Nanobody design against a Bacteroidota DUF3037 domain-containing protein

The target is a DUF3037 domain-containing protein from Bacteroidota, possibly a single domain of it: MQEKNLYEYAIIRLLPNVEREEFLNVGLILFCKHKKFIKVAFEVDENRLKAFATIDVDFIKRNLLAFQQIANADKDAGLVATFDLPSRFRWLTAMRSSMIQTSRPHPGMCADLEKTFDRIYAQLVSQMEE

The starting binder is a 124-residue nanobody: EVQLVESGGGLVQPGGSLRLSCAASGRISDIVMMGWYRQAPGKGRELVAGILTDDGQRGYADSVKGRFTISRDNAKNTLYLQMNSLRPEDTAVYYCAFHEDRSLRAAYGEFDYWGQGTLVTVSS

Predicted complex (target, then binder):
Amino acid sequence: MQEKNLYEYAIIRLLPNVEREEFLNVGLILFCKHKKFIKVAFEVDENRLKAFATIDVDFIKRNLLAFQQIANADKDAGLVATFDLPSRFRWLTAMRSSMIQTSRPHPGMCADLEKTFDRIYAQLVSQMEE
Amino acid sequence: EVQLVESGGGLVQPGGSLRLSCAASGRISDIVMMGWYRQAPGKGRELVAGILTDDGQRGYADSVKGRFTISRDNAKNTLYLQMNSLRPEDTAVYYCAFHEDRSLRAAYGEFDYWGQGTLVTVSS
């Protein structure tokens, strides 16, 4: 009998100019309160980013790493990293004035959180053209 | 626009207590996060404590957890920091800060509004 887990995910987005509302999907955050699970992964393809906009790639990498460190409550990752897991998820998924934002959270149910993360990441973040 | 004024700093013996106040004026209805930071001589500014305005979730630096308490009085637009069991390493200028939006900049400690600071000295 498989245990089902209620989770929420959001797509991590890069907005080089927030006011233009143009974005590129660059990562995924997935959260399950009851299993105390949170995972962030992202993809920094410099050629894709430079084709999208005039961007400081190192600045983007630093911000994506900071996003991940806050989600994981890493030591010295600032004030938001000191809050509980649901509060960190809500902060990160409700950001509005940052070049790094997310989609709205999307709920789901699954037996295996890691496999579900990998599946959603492959579907919505990993996109390759030949 | 928000203006912040700290008070309550001073000289105290190790093991003593102080209560810092941060009086806010102006429109604070859009403030999503409030915090206390400190800067010791020759060091960078560091987080002490913070509070989310929507649900009251509080966060503390490990170095002050269990000794300091952040609180607020919405009716008086005032943020407090109760500091107990003070140690010489708590000596610093203490700043309050308010922030209007959810952003990574706030997580880095880059808040919209800052007070002038109040000096706390813990010395024998």

The site is largely helical, with adjoining loops and a strand. Binder M33 in CDR1 and L52 in CDR2 lie against target F83 and W91, while framework L47 meets target L79. In CDR3, binder R102 covers target W91, A94 and M95, and binder L104 sits among target N63, F67, M95 and I100. Numbering runs sequentially along each chain, without an antibody scheme. All structures and binding effects here come from calculation, and none is an experimental finding.

The starting design is the running best when step 1 makes the binder replacements D55Q/R58W/R102M, and predicted binding is weaker. M102 keeps target W91 but gives up the arginine's packing with A94 and M95, and its backbone hydrogen bond to target R96 gives way to simple packing. Q55 and W58 find no substantial contact. Binder M33 also loses target V80 and F83, so thinner hydrophobic coverage may explain the decline.

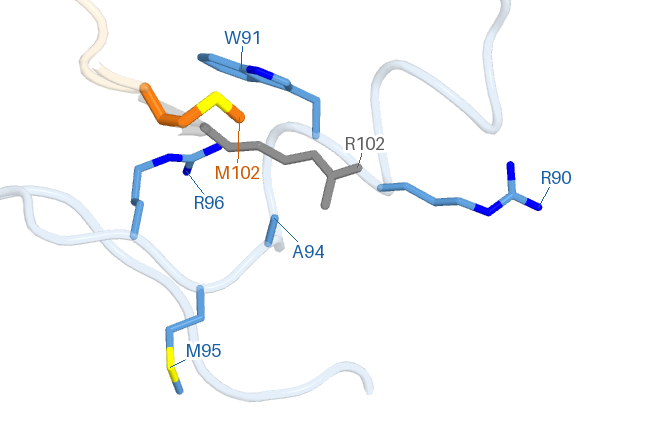
R102M near target W91, A94, M95 and R96, with the old side chain in gray, the new one in orange and target residues in blue. Dashes in these pictures mark polar contacts in a single prediction; a bond that most other predictions lack is treated as absent in the text.

Step 2, L52Y/D54G/A106S, is strongly disfavored by the calculation. The variant has no reliable placement on the target, so only the old contacts can guide an explanation. Binder L52 lies against target F83 and W91, and binder A106 against W91, while binder D54 has no lasting contact. Adding hydroxyl groups on both sides of this aromatic patch may spoil a close nonpolar fit.

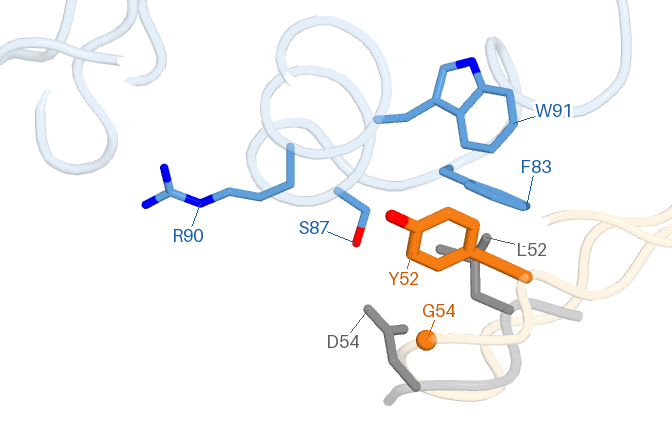
L52Y and D54G with target F83, S87, R90 and W91.

With M33W/G59S in step 3, predicted binding is much weaker and the binding mode becomes uncertain. Binder M33 fits among target L79, V80, F83 and W91, where a rigid indole may be too large to replace a flexible chain. Binder G59 only grazes target L79, T82 and F83, but serine could add crowding there too.

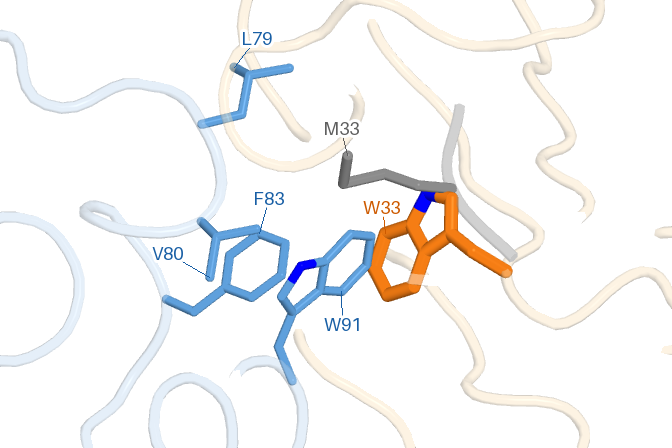
M33W with target L79, V80, F83 and W91.

The calculation also strongly disfavors step 4, L52V/Q57Y/G59Q. Locally the replacements look reasonable: V52 retains target F83 and W91, Y57 trades target D84 for S87 while keeping F83, and Q59 hydrogen-bonds to the backbone of target T82. However, the nanobody shifts, separating binder V32 from target W91 and binder M33 from target F83, and breaking the salt bridge from binder D62 to target K75. The new contacts seem to come at the expense of CDR1's fit.

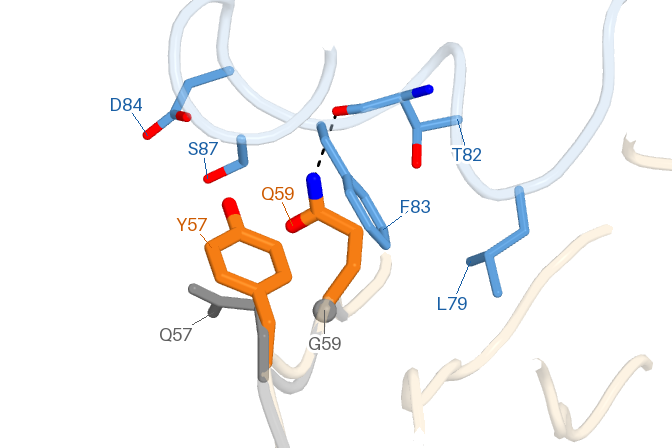
Q57Y and G59Q near target T82, F83, D84 and S87, with the old binder laid onto the new pose.

Step 5 tries V32A/G50N/S103A, and predicted binding falls sharply, leaving no dependable model of the complex. Alanine shortens binder V32, which rests on target W91, and asparagine adds a polar group where binder G50 skims target L79 and F83. Binder S103 hydrogen-bonds to target W91 through backbone, so losing its hydroxyl is not an obvious explanation.

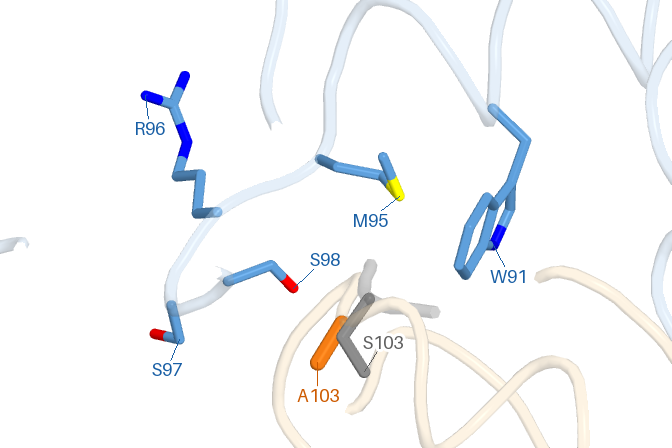
S103A with target W91, M95, R96, S97 and S98.

G50R/L104F/A106L, step 6, is heavily disfavored, and the calculation cannot settle on an arrangement. Each replacement adds volume: at binder 50 beside target L79 and F83, at binder 104 among target N63, F67, M95 and I100, and at binder 106 against target W91. Crowding is plausible at any of them, even where the new residue is suitably hydrophobic.

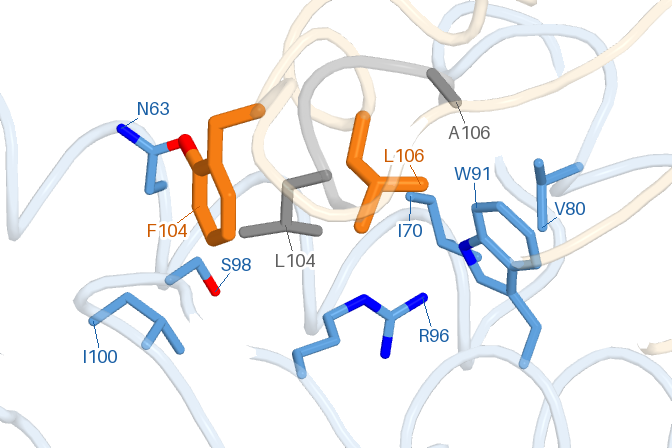
L104F and A106L with target N63, I70, V80, W91 and I100.

For step 7, G50L/D54Y/D55N, predicted binding is again far weaker, with no trustworthy placement. Binder D54 and D55 contribute little direct contact beforehand, although they could influence the shape of CDR2. Leucine at binder 50 would match the chemistry of target L79 and F83, so the result suggests, without proving, that space there matters more than polarity.

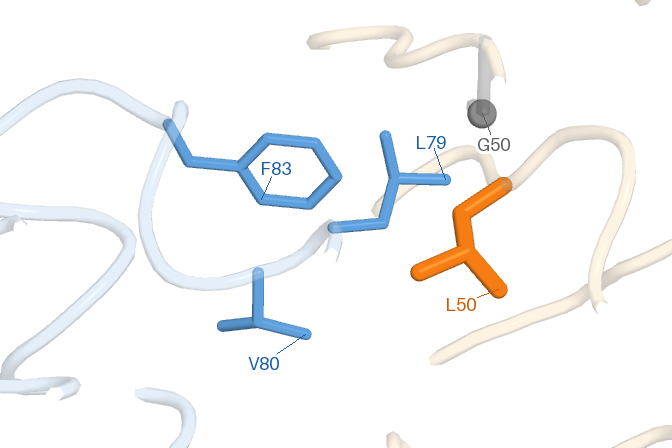
G50L with target L79, V80 and F83.

Step 8 makes Q57S/R58T, which the calculation favors. Binder 57 withdraws from its packing with target F83 and D84 to a light touch on F83 and S87, and binder 58 remains marginal. The gains appear in CDR3, where binder Y108 adds packing with target I70 and A77 and a hydrogen bond to target Q69. The salt bridge from binder D62 to target K75 disappears. Shorter CDR2 side chains may let the nanobody settle differently, though the local contacts do not explain the gain. Both replacements are carried forward in the running best.

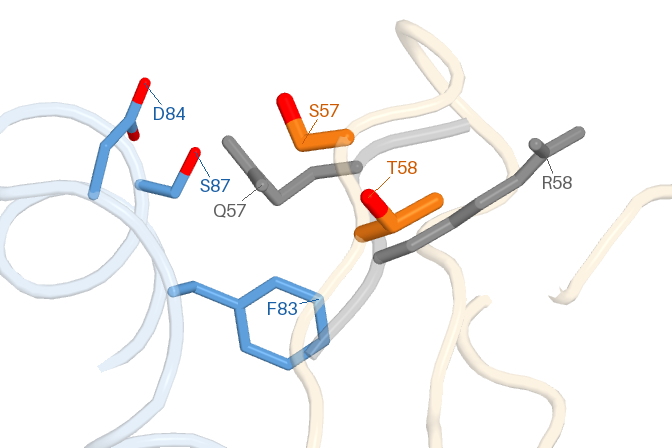
Q57S and R58T with target F83, D84 and S87.

On this new background, step 9 introduces D101S/L104E, and predicted binding is much weaker. No credible complex emerges. Binder D101 had been hydrogen-bonding to target S97, which a shorter serine might not reach. The larger concern is probably E104, which puts a carboxylate where leucine lay against the nonpolar target F67, M95 and I100. Burying a charge without a partner is generally costly.

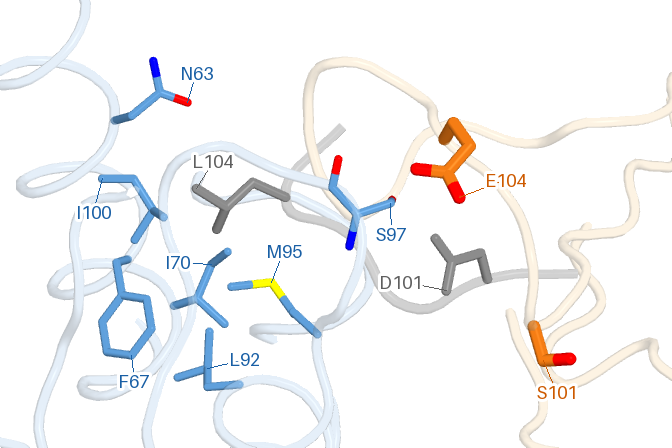
L104E and D101S near target F67, M95, S97 and I100, with the variant laid onto the earlier design's pose.

Step 10, G50K/L52S, is strongly disfavored and leaves the nanobody's position unresolved. Lysine brings length and charge next to target L79 and F83, while serine removes the leucine surface that covered target F83 and W91. Asparagine, arginine, leucine and lysine at binder 50 have now all accompanied large predicted losses. That fits a need for glycine, although none was tried alone.

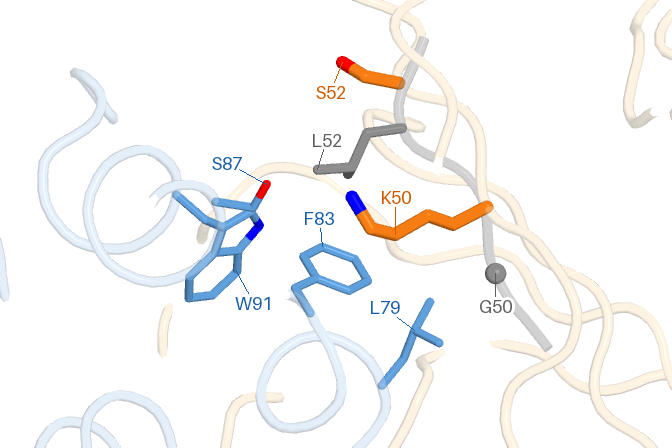
L52S and G50K with target L79, F83, S87 and W91.

Predicted binding drops steeply with D54S/S103F/Y108F in step 11, again without a reliable binding mode. F108 keeps the ring that lay along target A66, I70, A77 and G78, but lacks the hydroxyl for a hydrogen bond to target Q69. F103 adds a large ring where the binder's backbone meets target W91, and could obstruct that approach. Binder D54 had only brushed target R90.

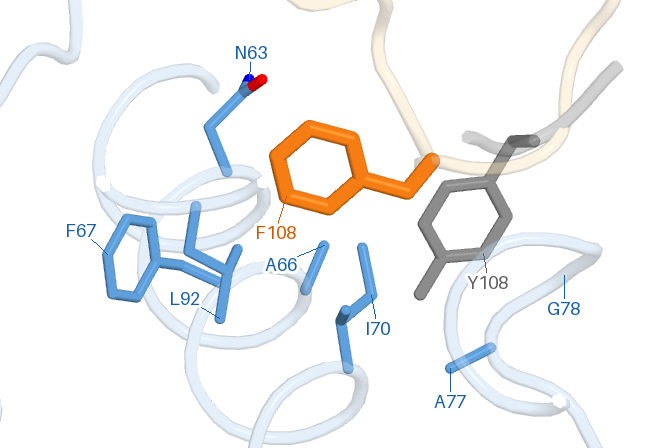
Y108F with target N63, A66, F67, I70, A77 and G78.

Step 12 pairs R102P/A107Y, and the calculation disfavors it by a wide margin, giving no convincing placement. Binder R102 had covered target W91, A94 and M95, and proline changes both that surface and the loop's flexibility. Binder A107 sits against target V80, close enough for a backbone hydrogen bond with target L79, so tyrosine may not fit. This step alone cannot separate the two effects.

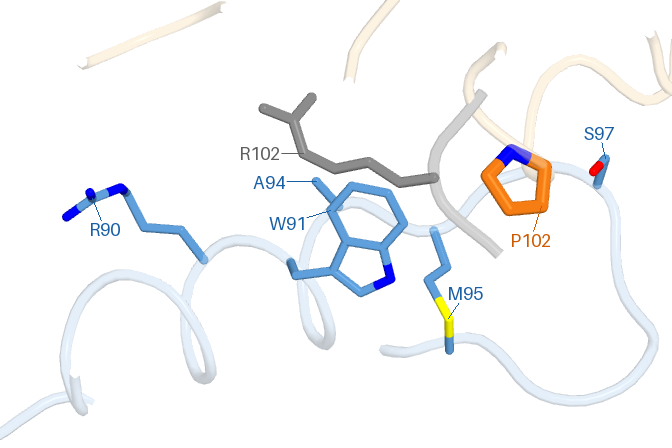
R102P near target W91, A94 and M95, with the variant laid onto the earlier design's pose.

Step 13, D101E/A107Y, likewise gives far weaker predicted binding and an undetermined arrangement. Glutamate preserves the charge of binder D101 but lengthens the side chain that reached target S97. The replacement shared with the previous step is A107Y, which strengthens the suspicion that there is too little room beside target L79 and V80.

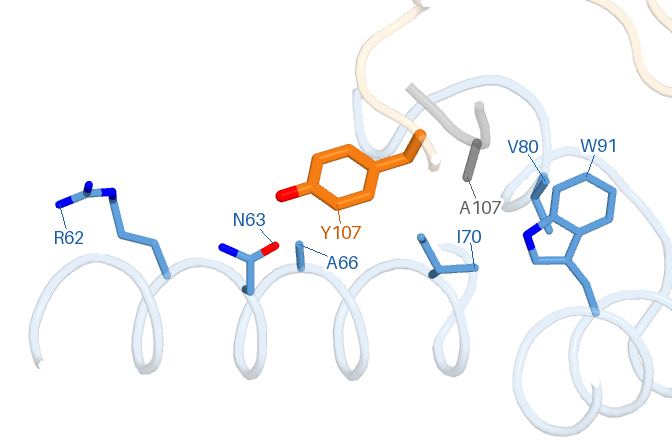
A107Y near target A66, I70, V80 and W91, with the variant laid onto the earlier design's pose.

In step 14, M33L/H99L/R102P is favored by the calculation. L33 keeps target L79, F83 and W91 while releasing V80. L99 packs against target W91, where histidine had no lasting contact. P102 preserves the arginine's packing with target W91, A94 and M95, which suggests that this position needs a fitting shape more than a charge. It also points to A107Y as the likelier problem in step 12.

Elsewhere, binder L47 gains target G78, binder A107 moves from target L79 and V80 to I70, and binder Y108 hydrogen-bonds to target N63. The hydrogen bond from binder D101 to target S97 is lost. Fuller nonpolar coverage of W91 and a stiffer CDR3 are plausible reasons for the gain, but the credit belongs to the set. All three replacements join the running best.

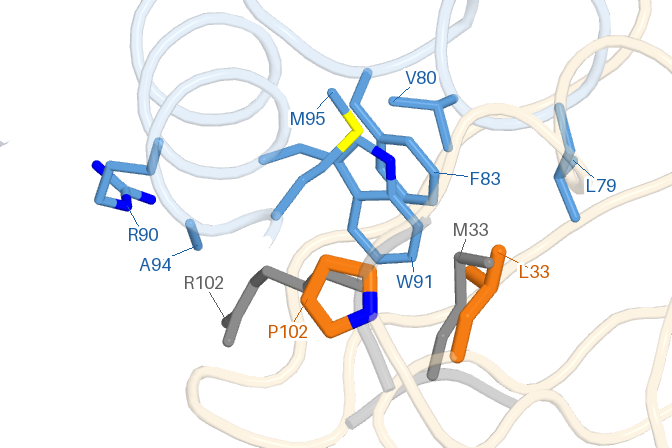
R102P and M33L with target L79, V80, F83, W91, A94 and M95.

Step 15 makes S57E/T58R, and predicted binding is essentially unchanged. E57 packs with target F83 and D84 and hydrogen-bonds to the D84 backbone, but also brings two negative charges close together, which may cancel the benefit. R58, like threonine, only grazes target T82 and F83. The running best stays as it is.

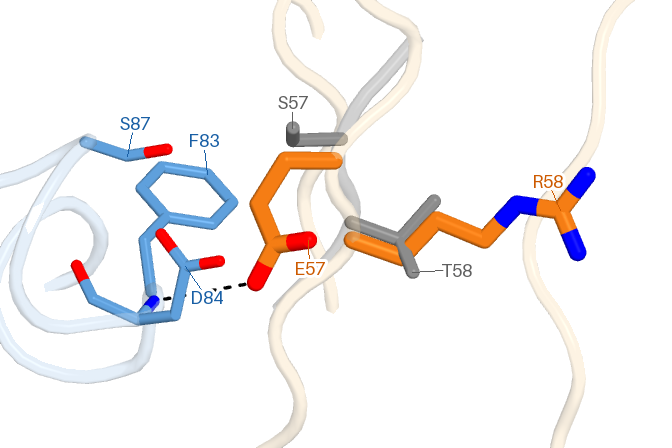
S57E and T58R with target F83, D84 and S87.

The best design overall is that of step 14, which carries M33L/Q57S/R58T/H99L/R102P. Its predicted binding is far stronger than that of the starting design, and its interface is modelled with confidence.

Its sequence is: EVQLVESGGGLVQPGGSLRLSCAASGRISDIVLMGWYRQAPGKGRELVAGILTDDGSTGYADSVKGRFTISRDNAKNTLYLQMNSLRPEDTAVYYCAFLEDPSLRAAYGEFDYWGQGTLVTVSS

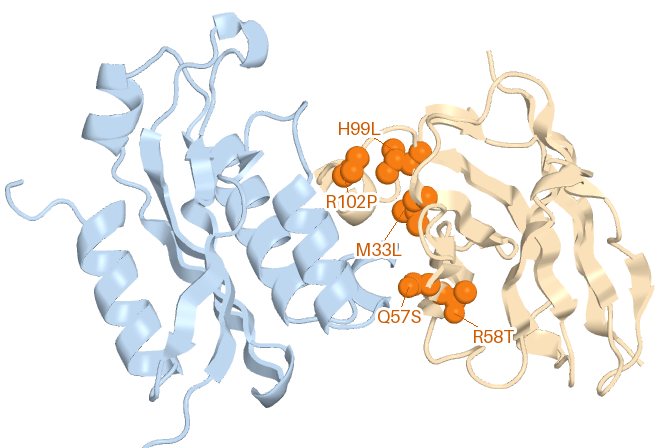
The final complex, with the target in pale blue, the binder in pale orange and the side chains that differ from the start as orange spheres.

The predictions favor a close, mostly nonpolar fit centered on target W91 and F83. Binder V32, L33, L52, L99 and P102 surround W91, and binder S103 adds a backbone hydrogen bond to it. Binder L33 and L52 also cover target F83, L33 and L47 meet target L79, and P102 extends over target A94 and M95. Moderately sized aliphatic side chains suit these packing positions. Leucine at binder 104 suits the patch formed by target F67, M95 and I100, and tyrosine at binder 108 offers both packing against target A66 and a hydrogen bond to target N63.

Polar contacts appear more negotiable. The final model has a salt bridge from binder D55 to target R90, but those made by binder D62 and D101 are shed in favored steps, and binder 57 and 58 tolerate both small polar and charged residues. The predictions favor keeping glycine at binder 50 and 59, alanine at 106 and 107, and leucine at 52. They argue against large rings at binder 33, 103, 104 and 107, and against charge at 104. Since every step combines replacements, these are preferences inferred from groups, and no single replacement has been assessed alone.